# Fitting an antibody to a Sphaerobacter protein

Our target is a halobacterial output domain-containing protein from Sphaerobacter, and this sequence may be just one domain of it.

Target: MGDRKEPIELPPAPVRHALAVAARAAGVDPEQVTLLGYEAVTWPDAALGAPEPGRLYAQVLTPGYRVHLRVDGRAMTYHTDQGQRVVPAR

The site spans the end of a helix, the loop that follows, and neighbouring strands and loops. Our binder is an antibody Fv.

Starting design: VH: QVQLVQSGAEVKKPGASVKVSCKASGYNFDFSRTHWVRQAPGQGLEWMGWISDITGKTNYTQMFQGRVTMTRDTSISTAYMEVSRLRSDDTAVYYCARWPKESWVDNGEDVWGKGTTVTVSS VL: QSALTQPPSASGSPGQSVTISCTGTSSDIGGYDYVSWYQQHPGKAPKLMIYEVSKRASGVPDRFSGSKSGNTASLTVSGLQAEDEADYYCSSEGKNGRYVFGGGTKLTVL

Structure prediction before any mutation:
């Protein structure tokens, strides 16, 4: 058994993007944002499971992620698609 | 939809202070950053600073260090910008804004208040 | 004033293309991909057209495009239309997290 170490897996790009958006919004360095976990989710529509009141969304299945992170001692949840969209979850 | 509603116009004398409010409609206020930008009559846009609505951390342009204070009250989804020791050349329209990648408006969308006119005259 | 230099004016005829430049330094435009372009009609708040150098904001037609080379960013408006007549501002975020706007360009549609 050698000294081989498994490479550190990077989270998916949309998850990394959510971390970057959170860091920028918080005014902190990216390393001050802690990824607590994430899961792949297929959202029922383009609202990514976080619809804004009074807004209409395309009714199309939207693959993405639910992202759990901590910044400044606060746990926060974000939802993503497979691209650039990042929305807060409540 | 997210909207930014600013307080009304202000008339001040030199040496006074002014505090402008910017209320966000929508429940994602404390997930974003609020920018403040001013525009003097006939002039261009001037970035004043930002406040994180998450942490309260601020970053001010060098010109306004010591004269500007940005705060927020998350319980009423409101950001504030205060300028002290006003001069006549502080006469401007003051905007609050949220920009992509720092806020929760749809990707590629910005939101601006309609502006608050501050007039400083003796 | 501003650290970003824009021409004070630009003009073109309907259907033509116009390019507006925005020159900064290696500390802002040259070093970071946080270049944005804003359109402002008289009496209105600015509206985002381009962010992150070349990404179009929501609802912005594809005749608006952005790019950069070295320390200079460019906004190109093709197929010029009367409603494109406005003031245009570039902006950039520098290494210290501070933003700066260009001085603005008045675009006239002849």
């Amino acid at each position: 058994m050698g000294d081989r170490k498994e490479p550190i897996e990077l989270p998916p790009a949309p998850v990394r993007h959510a971390l970057a958006v959170a860091a920028r919004a918080a005014g902190v360095d990216p390393e001050q944002v802690t990824l607590l976990g994430y899961e792949a989710v297929t959202w029922p529509d383009a609202a990514l499971g976080a619809p804004e009141p009074g807004r209409l969304y395309a009714q199309v299945l939207t693959p993405g992620y639910r992202v759990h992170l901590r910044v400044d001692g606060r746990a926060m949840t974000y939802h993503t698609d497979q691209g650039q969209r990042v929305v807060p979850a409540r | 939809q997210v909207q930014l509603v600013q307080s009304g116009a202000e008339v001040k004398k030199p040496g006074a202070s002014v505090k402008v409010s910017c209320k966000a409609s929508g429940y994602n206020f404390d997930f974003s950053r609020t920018h403040w930008v001013r525009q003097a009559p006939g002039q261009g846009l001037e970035w004043m600073g930002w406040i994180s609505d998450i942490t309260g951390k601020t970053n001010y342009t060098q010109m306004f260090q010591g004269r500007v204070t940005m705060t927020r009250d998350t319980s009423i989804s409101t950001a504030y910008m205060e300028v002290s020791r006003l001069r006549s050349d502080d006469t401007a329209v003051y905007y609050c804004a949220r920009w992509p990648k720092e806020s929760w408006v749809d990707n590629g969308e910005d939101v601006w208040g309609k502006g608050t006119t501050v007039t400083v005259s003796s | 004033q501003s650290a970003l230099t824009q021409p004070p004016s630009a003009s073109g005829s309907p259907g033509q293309s116009v390019t507006i430049s925005c020159t900064g330094t290696s500390s802002d435009i040259g070093g970071y991909d946080y270049v944005s372009w804003y359109q402002q009609h008289p009496g209105k708040a600015p509206k985002l057209m381009i962010y992150e150098v070349s990404k179009r904001a929501s609802g912005v037609p594809d005749r608006f495009s952005g790019s950069k080379s070295g320390n200079t960013a460019s906004l190109t408006v093709s197929g010029l239309q009367a409603e494109d007549e406005a003031d245009y501002y570039c902006s950039s975020e520098g290494k210290n997290g501070r933003y700066v706007f260009g001085g603005g360009t008045k675009l006239t549609v002849l």

Binder residues carry H: or L: for the heavy or light chain, numbered sequentially along each; residues without a prefix are the target's. Every structure, and every gain, loss or tie, is a computed estimate rather than a measurement. Each step is compared with the current lead, initially the starting design.

## The helix end and the strands beside it

We begin with H:F31Y, H:R33K and H:E102P, and the binder is predicted to grip the target far worse. In the lead, H:Phe31 rests against Met76, Tyr78, Pro88 and Arg90, H:Arg33 hydrogen-bonds to the backbone of Arg24, and H:Glu102 pairs with its charge. Proline cannot supply that charge, but with no reliable placement for the variant, the cause stays open.

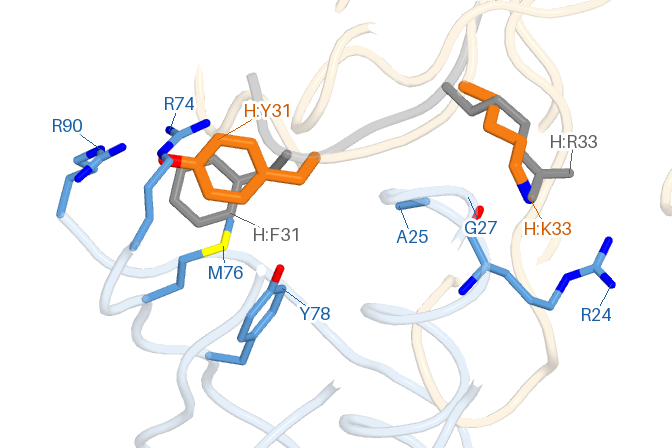
H:F31Y and H:R33K overlaid on the earlier pose near Arg24, Met76 and Tyr78, with old side chains gray, new ones orange and target residues blue. Here and below, any dashes link polar atoms that lie close in one sampled model; some don't hold up in repeat predictions, and the text doesn't count them.

Step two brings H:Y27V, H:F31I, H:E102D and H:N107H; modelled binding is greatly diminished, and the position of the antibody becomes uncertain. H:Tyr27 had reached Pro51, Pro53 and Arg90, and H:Asn107 lay against Arg85. Aspartate keeps the charge of H:Glu102, though it may be too short for Arg24.

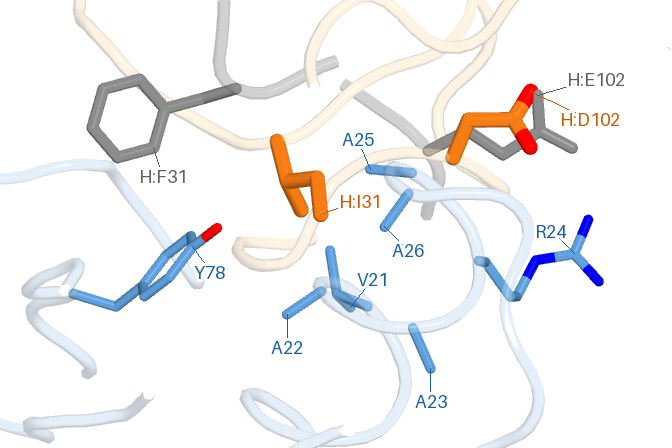
H:F31I and H:E102D overlaid on the earlier pose near Arg24, Ala25 and Tyr78.

For H:Y27V, H:F31W, H:K57L and H:W104V, the predicted outcome is a large loss of affinity. No dependable complex emerges. H:Lys57 had covered Val28, while H:Phe31 and H:Trp104 both met Pro88. Aromatic rings suit proline surfaces, so resizing both partners together could spoil the fit.

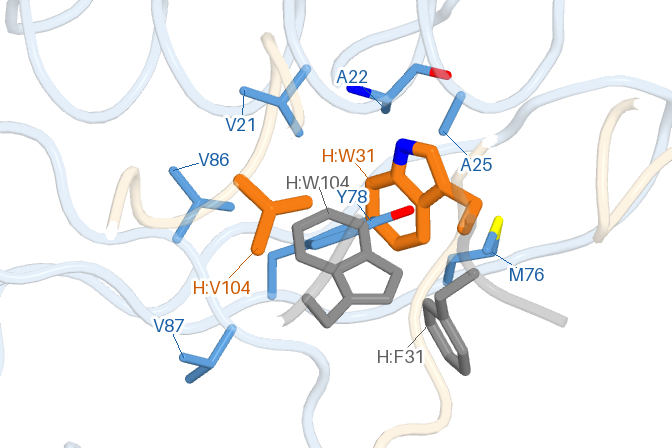
H:F31W and H:W104V overlaid on the earlier pose near Met76, Tyr78 and Val87.

Given H:N28Y, H:S32I, H:S52L and H:W104Y, the antibody is expected to bind much less readily, and it finds no convincing orientation. H:Asn28 and H:Trp104 had contacted Pro88, and H:Ser32 grazed Ala25. H:Ser52 hydrogen-bonded to the backbone of Ala25 and Ala26, which a leucine side chain cannot do.

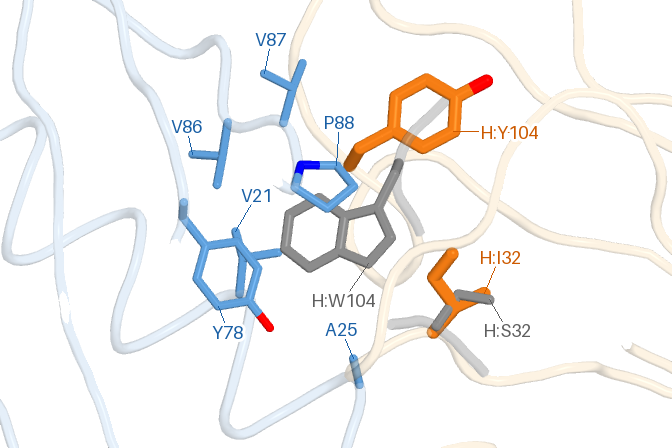
H:W104Y and H:S32I overlaid on the earlier pose near Ala25 and Pro88.

The computed consequence of H:S32D, H:I54V and L:E93K is severely weakened binding, without a trustworthy structure. H:Ile54 had sat against Ala25, Ala26 and Met76, and L:Glu93 formed a salt bridge with Arg24. Lysine would turn that attraction into repulsion, which makes it a plausible culprit.

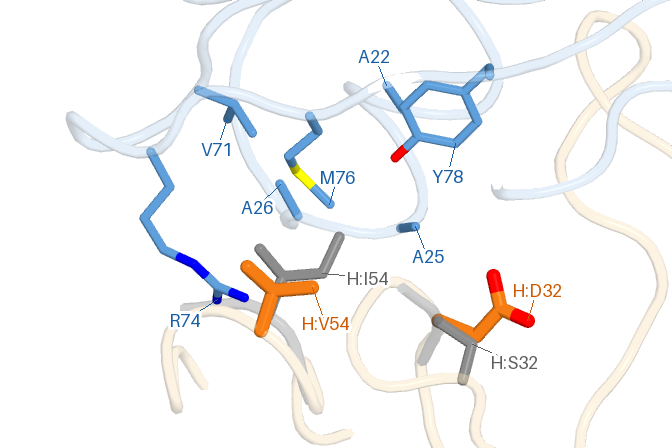
H:I54V and H:S32D overlaid on the earlier pose near Ala25, Ala26 and Met76.

With H:R33I, H:D106N and L:Y34L, the predicted grip is far worse, and the binding geometry is unresolved. H:Arg33 and L:Tyr34 had both lain against Arg24, while H:Asp106 paired with Arg55 and Arg85. Asparagine keeps roughly the shape of aspartate but gives up its charge.

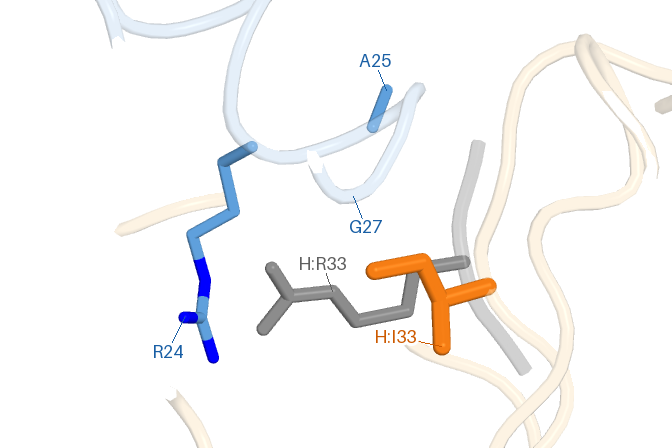
H:R33I with Arg24, Ala25 and Gly27.

Step seven makes H:N28R, H:I54V and L:G94K; modelled binding is enhanced, and all three pass into the current lead. H:Arg28 keeps the Pro88 contact and extends to Arg90, despite their like charges. H:Val54 retains the contacts of isoleucine, suggesting it was not the main trouble in step five. L:Lys94 has no lasting contact, and we cannot apportion the credit.

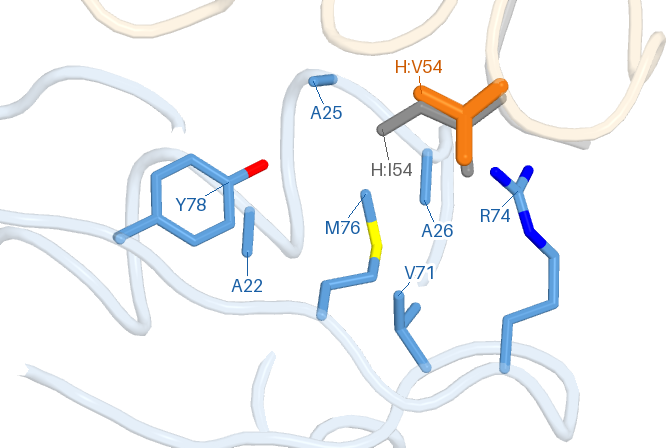
H:I54V with Ala25, Ala26, Arg74 and Met76.

For H:Y27V, H:R33Y and H:D53T, we get a large predicted drop in affinity and no credible placement. In this lead, H:Tyr27 only brushes the target and H:Asp53 makes no regular contact. Suspicion falls on losing the hydrogen bond from H:Arg33 to Arg24, although the other replacements might reshape the binder's loops.

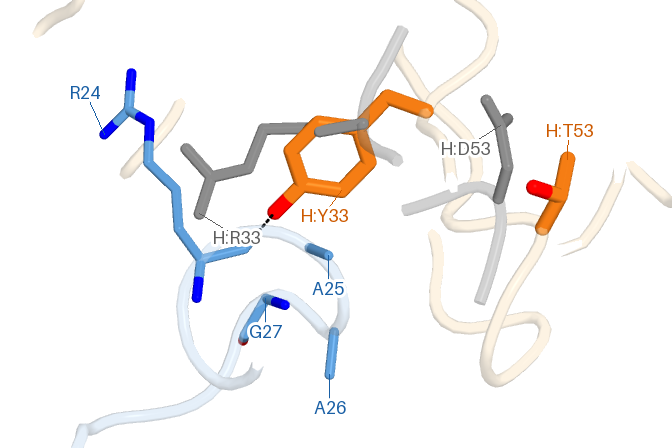
H:R33Y and H:D53T with Arg24, Ala25 and Ala26.

## The loop after the helix, and Asp72

Carrying H:K57R, H:K101E, H:N107G and L:G97R, the antibody is expected to bind more readily, and this becomes the current lead. H:Arg57 still covers Val28 and adds a salt bridge to Asp72. L:Arg97, where glycine made no stable contact, reaches the Gly27 backbone, Val28 and Asp29. H:Lys101 and H:Asn107 had only faint contacts to lose. Matching acidic target residues with arginines probably helps, though no replacement is tested alone.

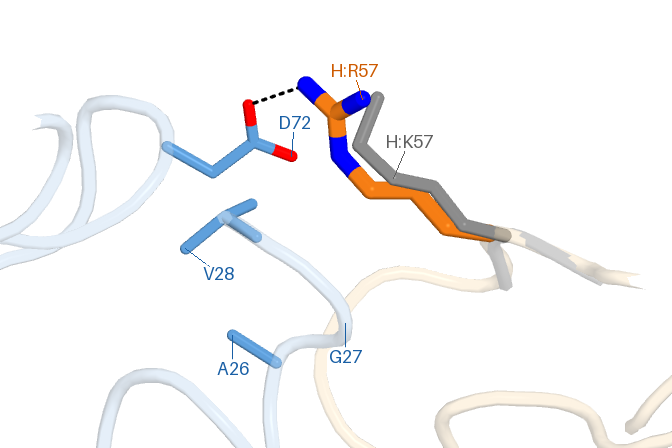
H:K57R with Val28 and Asp72.

The predicted consequence of H:D30P, H:T55V and L:Y99G is much weaker binding. H:Pro30 gives up the salt bridge to Arg74, and L:Gly99 the hydrogen bond to Arg24. H:Val55 is about the size of threonine but lacks the hydroxyl, and the bond to the Ala26 backbone disappears. H:Ser52 loses its bond there too, suggesting that packing alone serves this spot poorly.

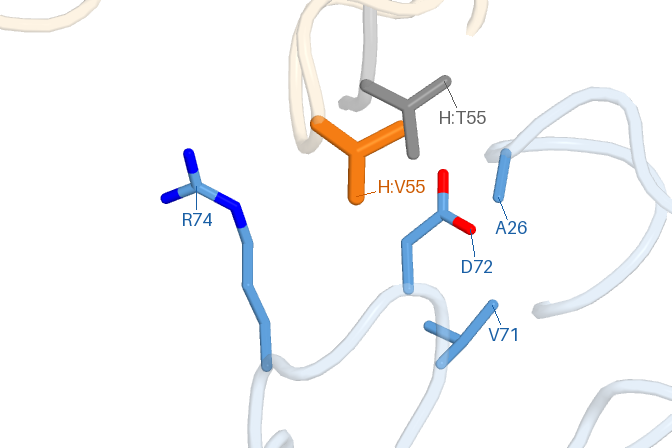
H:T55V with Ala26, Asp72 and Arg74.

With H:S32G, H:R33P and H:R57K, the modelled grip is far worse. H:Gly32 skims Ala25 as serine did. H:Pro33 keeps Ala25 but releases Arg24, and H:Lys57 keeps Val28 but loses Asp72, so a positive charge alone seems not to secure that bridge. L:Arg97 picks up Arg24, apparently without making up the difference.

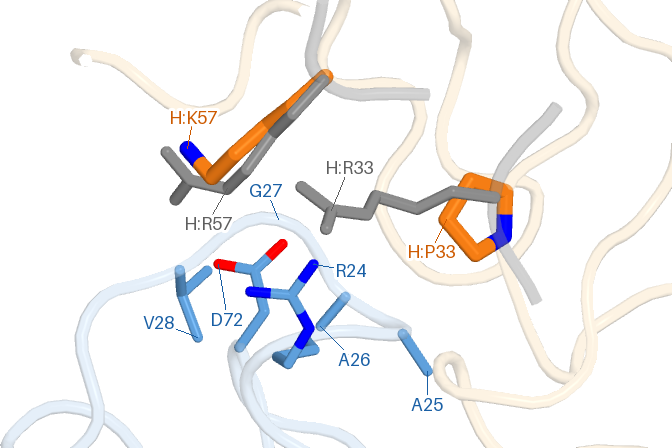
H:R57K and H:R33P with Arg24, Val28 and Asp72.

Step twelve introduces H:S52M, H:T55A and H:D106N; computed binding is sharply diminished, with no settled arrangement. The variant removes the hydroxyls facing the backbone at Ala25 and Ala26, along with the charge that paired with Arg85. Any of these could matter.

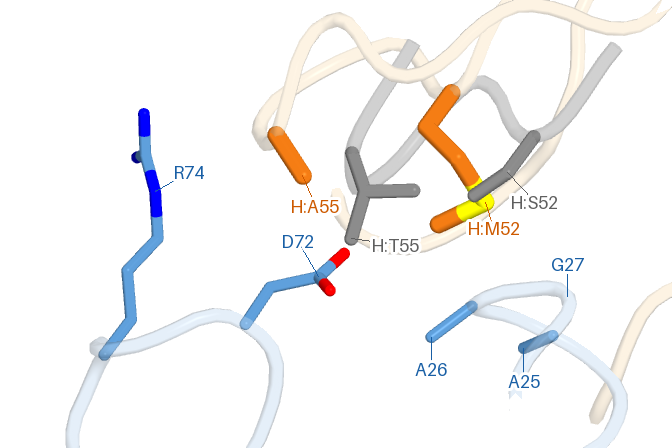
H:S52M and H:T55A with Ala25, Ala26 and Asp72.

## Around Pro88, and back to Arg24

For H:R28H, H:V54A, H:E101N and H:S103D, the prediction is a loss of affinity. H:His28 trades the lead's salt bridge with Glu52 for a hydrogen bond. H:Ala54 lets go of Ala25 and Ala26 and scarcely reaches Met76, perhaps because it is too small. H:Asn101 grazes Val21, and H:Asp103 presses against it. The antibody also shifts, and contacts from H:Asp30 to Arg74 and H:Phe31 to Met76 are lost.

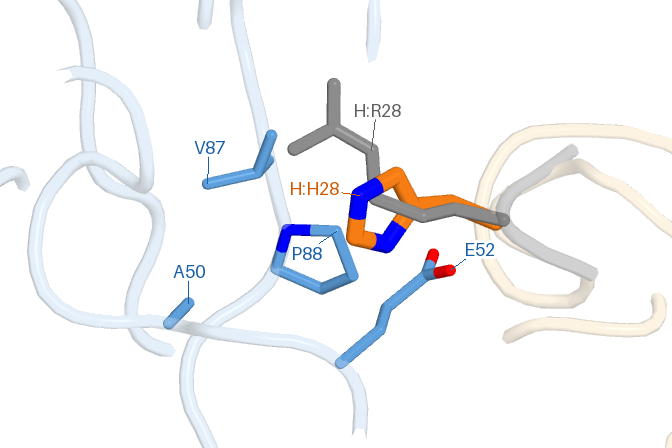
H:R28H with Glu52 and Pro88, the old binder overlaid on the new pose.

Bearing H:F31T, H:S103V and L:Y99Q, the antibody is expected to bind about as before, so we keep the current lead. H:Thr31 holds Pro88 but loses Met76 and Tyr78, and L:Gln99 drops the bond to Arg24. Meanwhile H:Val103 meets Gln84 and Arg85 and pairs backbone to backbone with Val86, and H:Asp106 gains a bridge to Arg55. These gains may offset the losses.

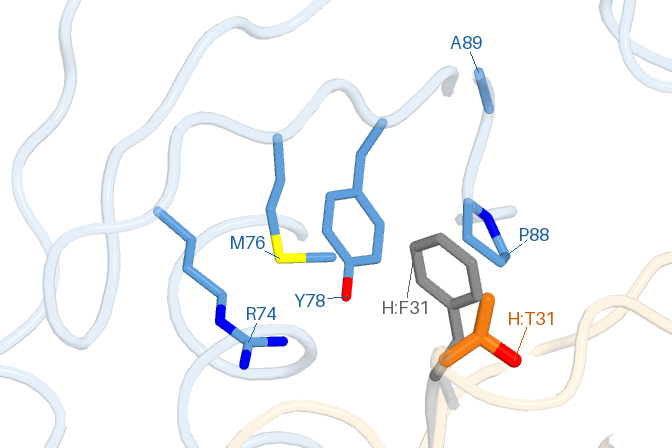
H:F31T with Met76, Tyr78 and Pro88.

The modelled consequence of H:R33F and L:Y99S is greatly weakened binding, and the complex is ill defined. Both original residues hydrogen-bonded to Arg24. Since the previous step tolerates losing the L:Tyr99 bond, H:Phe33, whose ring has no hydrogen-bond donor, is the likelier problem.

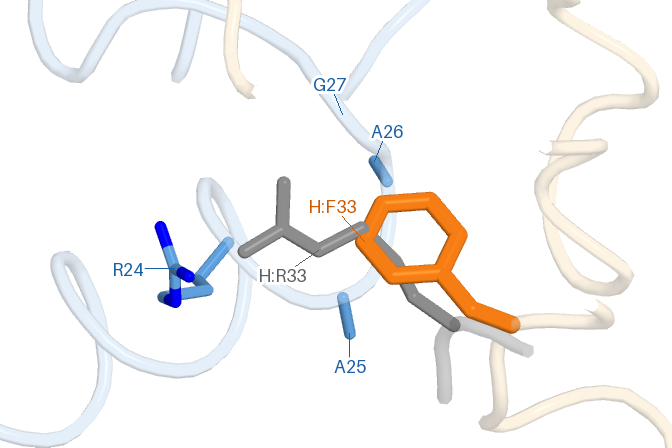
H:R33F with Arg24, Ala25 and Gly27.

With H:R28K and L:A57P, the predicted grip is better, and both join the current lead. H:Lys28 lies along Pro88 and Arg90, giving up arginine's bonds to Glu52 and the Pro88 backbone, while H:Asp30 gains a salt bridge to Arg90. L:Pro57 stays clear of the target, as alanine did, and might stiffen its own loop. The contacts do not clearly explain the gain.

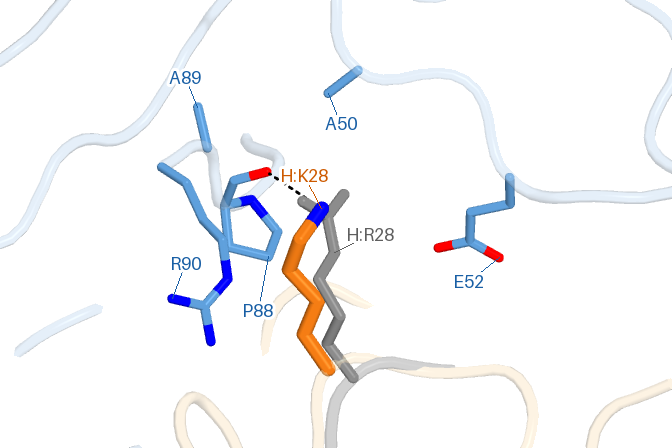
H:R28K with Glu52, Pro88 and Arg90.

Step seventeen combines H:D30T, H:F31I, H:S52G and H:S103V; predicted binding is heavily diminished, and we have no reliable structure. The replacements remove the charge facing Arg90, the ring against Met76 and Tyr78, and the hydroxyl at the helix end. H:Val103 was accommodated earlier, so the others are stronger suspects.

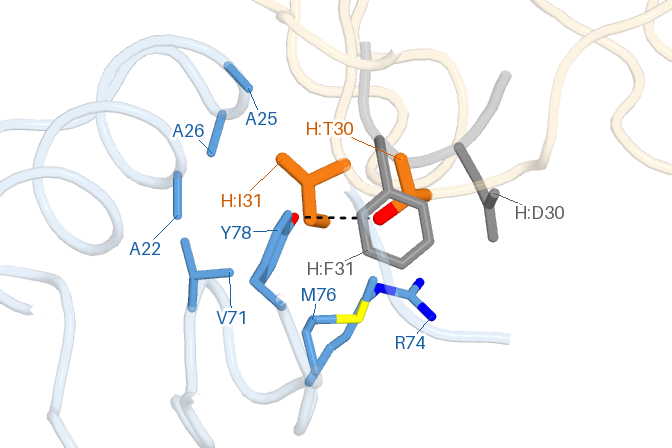
H:F31I and H:D30T with Arg74, Met76 and Tyr78.

For H:K28S, H:D30T and H:R33K, the computed outcome is a loss of affinity. H:Ser28 hardly reaches Pro88, and H:Thr30 forfeits the Arg90 bridge. H:Lys33 preserves the bond to the Arg24 backbone but loses Ala25. The decline probably reflects some combination of these missing contacts.

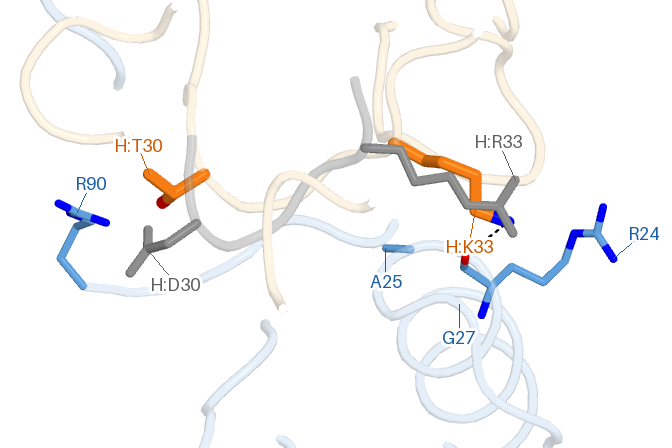
H:R33K and H:D30T with Arg24, Ala25 and Arg90.

## What this target wants

The best design overall comes from step sixteen. It carries H:N28K, H:I54V, H:K57R, H:K101E, H:N107G, L:A57P, L:G94K and L:G97R, and is predicted to bind far better than the start, with a confidently modelled interface.

Final design: VH: QVQLVQSGAEVKKPGASVKVSCKASGYKFDFSRTHWVRQAPGQGLEWMGWISDVTGRTNYTQMFQGRVTMTRDTSISTAYMEVSRLRSDDTAVYYCARWPEESWVDGGEDVWGKGTTVTVSS VL: QSALTQPPSASGSPGQSVTISCTGTSSDIGGYDYVSWYQQHPGKAPKLMIYEVSKRPSGVPDRFSGSKSGNTASLTVSGLQAEDEADYYCSSEKKNRRYVFGGGTKLTVL

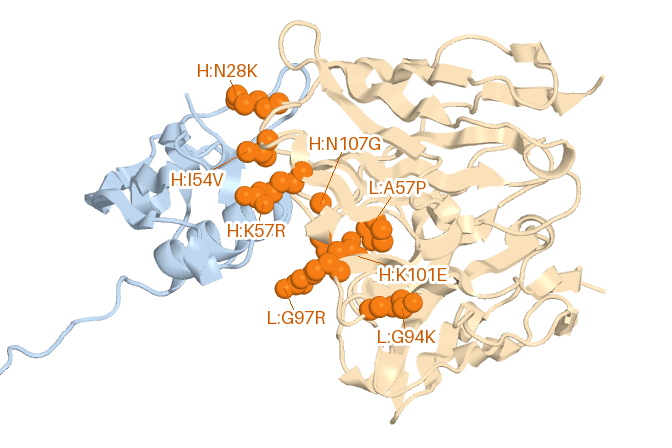
The whole final complex, with the target pale blue, the binder pale orange, and side chains that differ from the start as orange spheres.

Because replacements always come in groups, these lessons are inferences. The predictions favor surrounding Arg24 with the acids H:Glu102 and L:Glu93 and the ring of L:Tyr34, while H:Arg33 bonds to its backbone. At Ala25 and Ala26 they favor small hydroxyl side chains, H:Ser52 and H:Thr55, with a branched hydrophobic residue such as H:Val54 bridging to Met76.

Farther out, the favored pattern is complementary charge: H:Arg57 for Asp72, H:Asp30 for Arg90 and H:Asp106 for Arg85. The Arg24-independent contacts of L:Arg97 do not persist in the final model, so its role is less certain. Pro88 takes the long side chain of H:Lys28 and the rings of H:Trp104 and H:Phe31, the latter also covering Met76 and Tyr78. H:Phe31 and L:Tyr99 appear replaceable when new contacts form elsewhere.

The predictions argue against removing the hydroxyls at the helix end, neutralizing or reversing the acids that face the target's arginines, and replacing H:Arg33: every variant that does any of these falls behind the lead.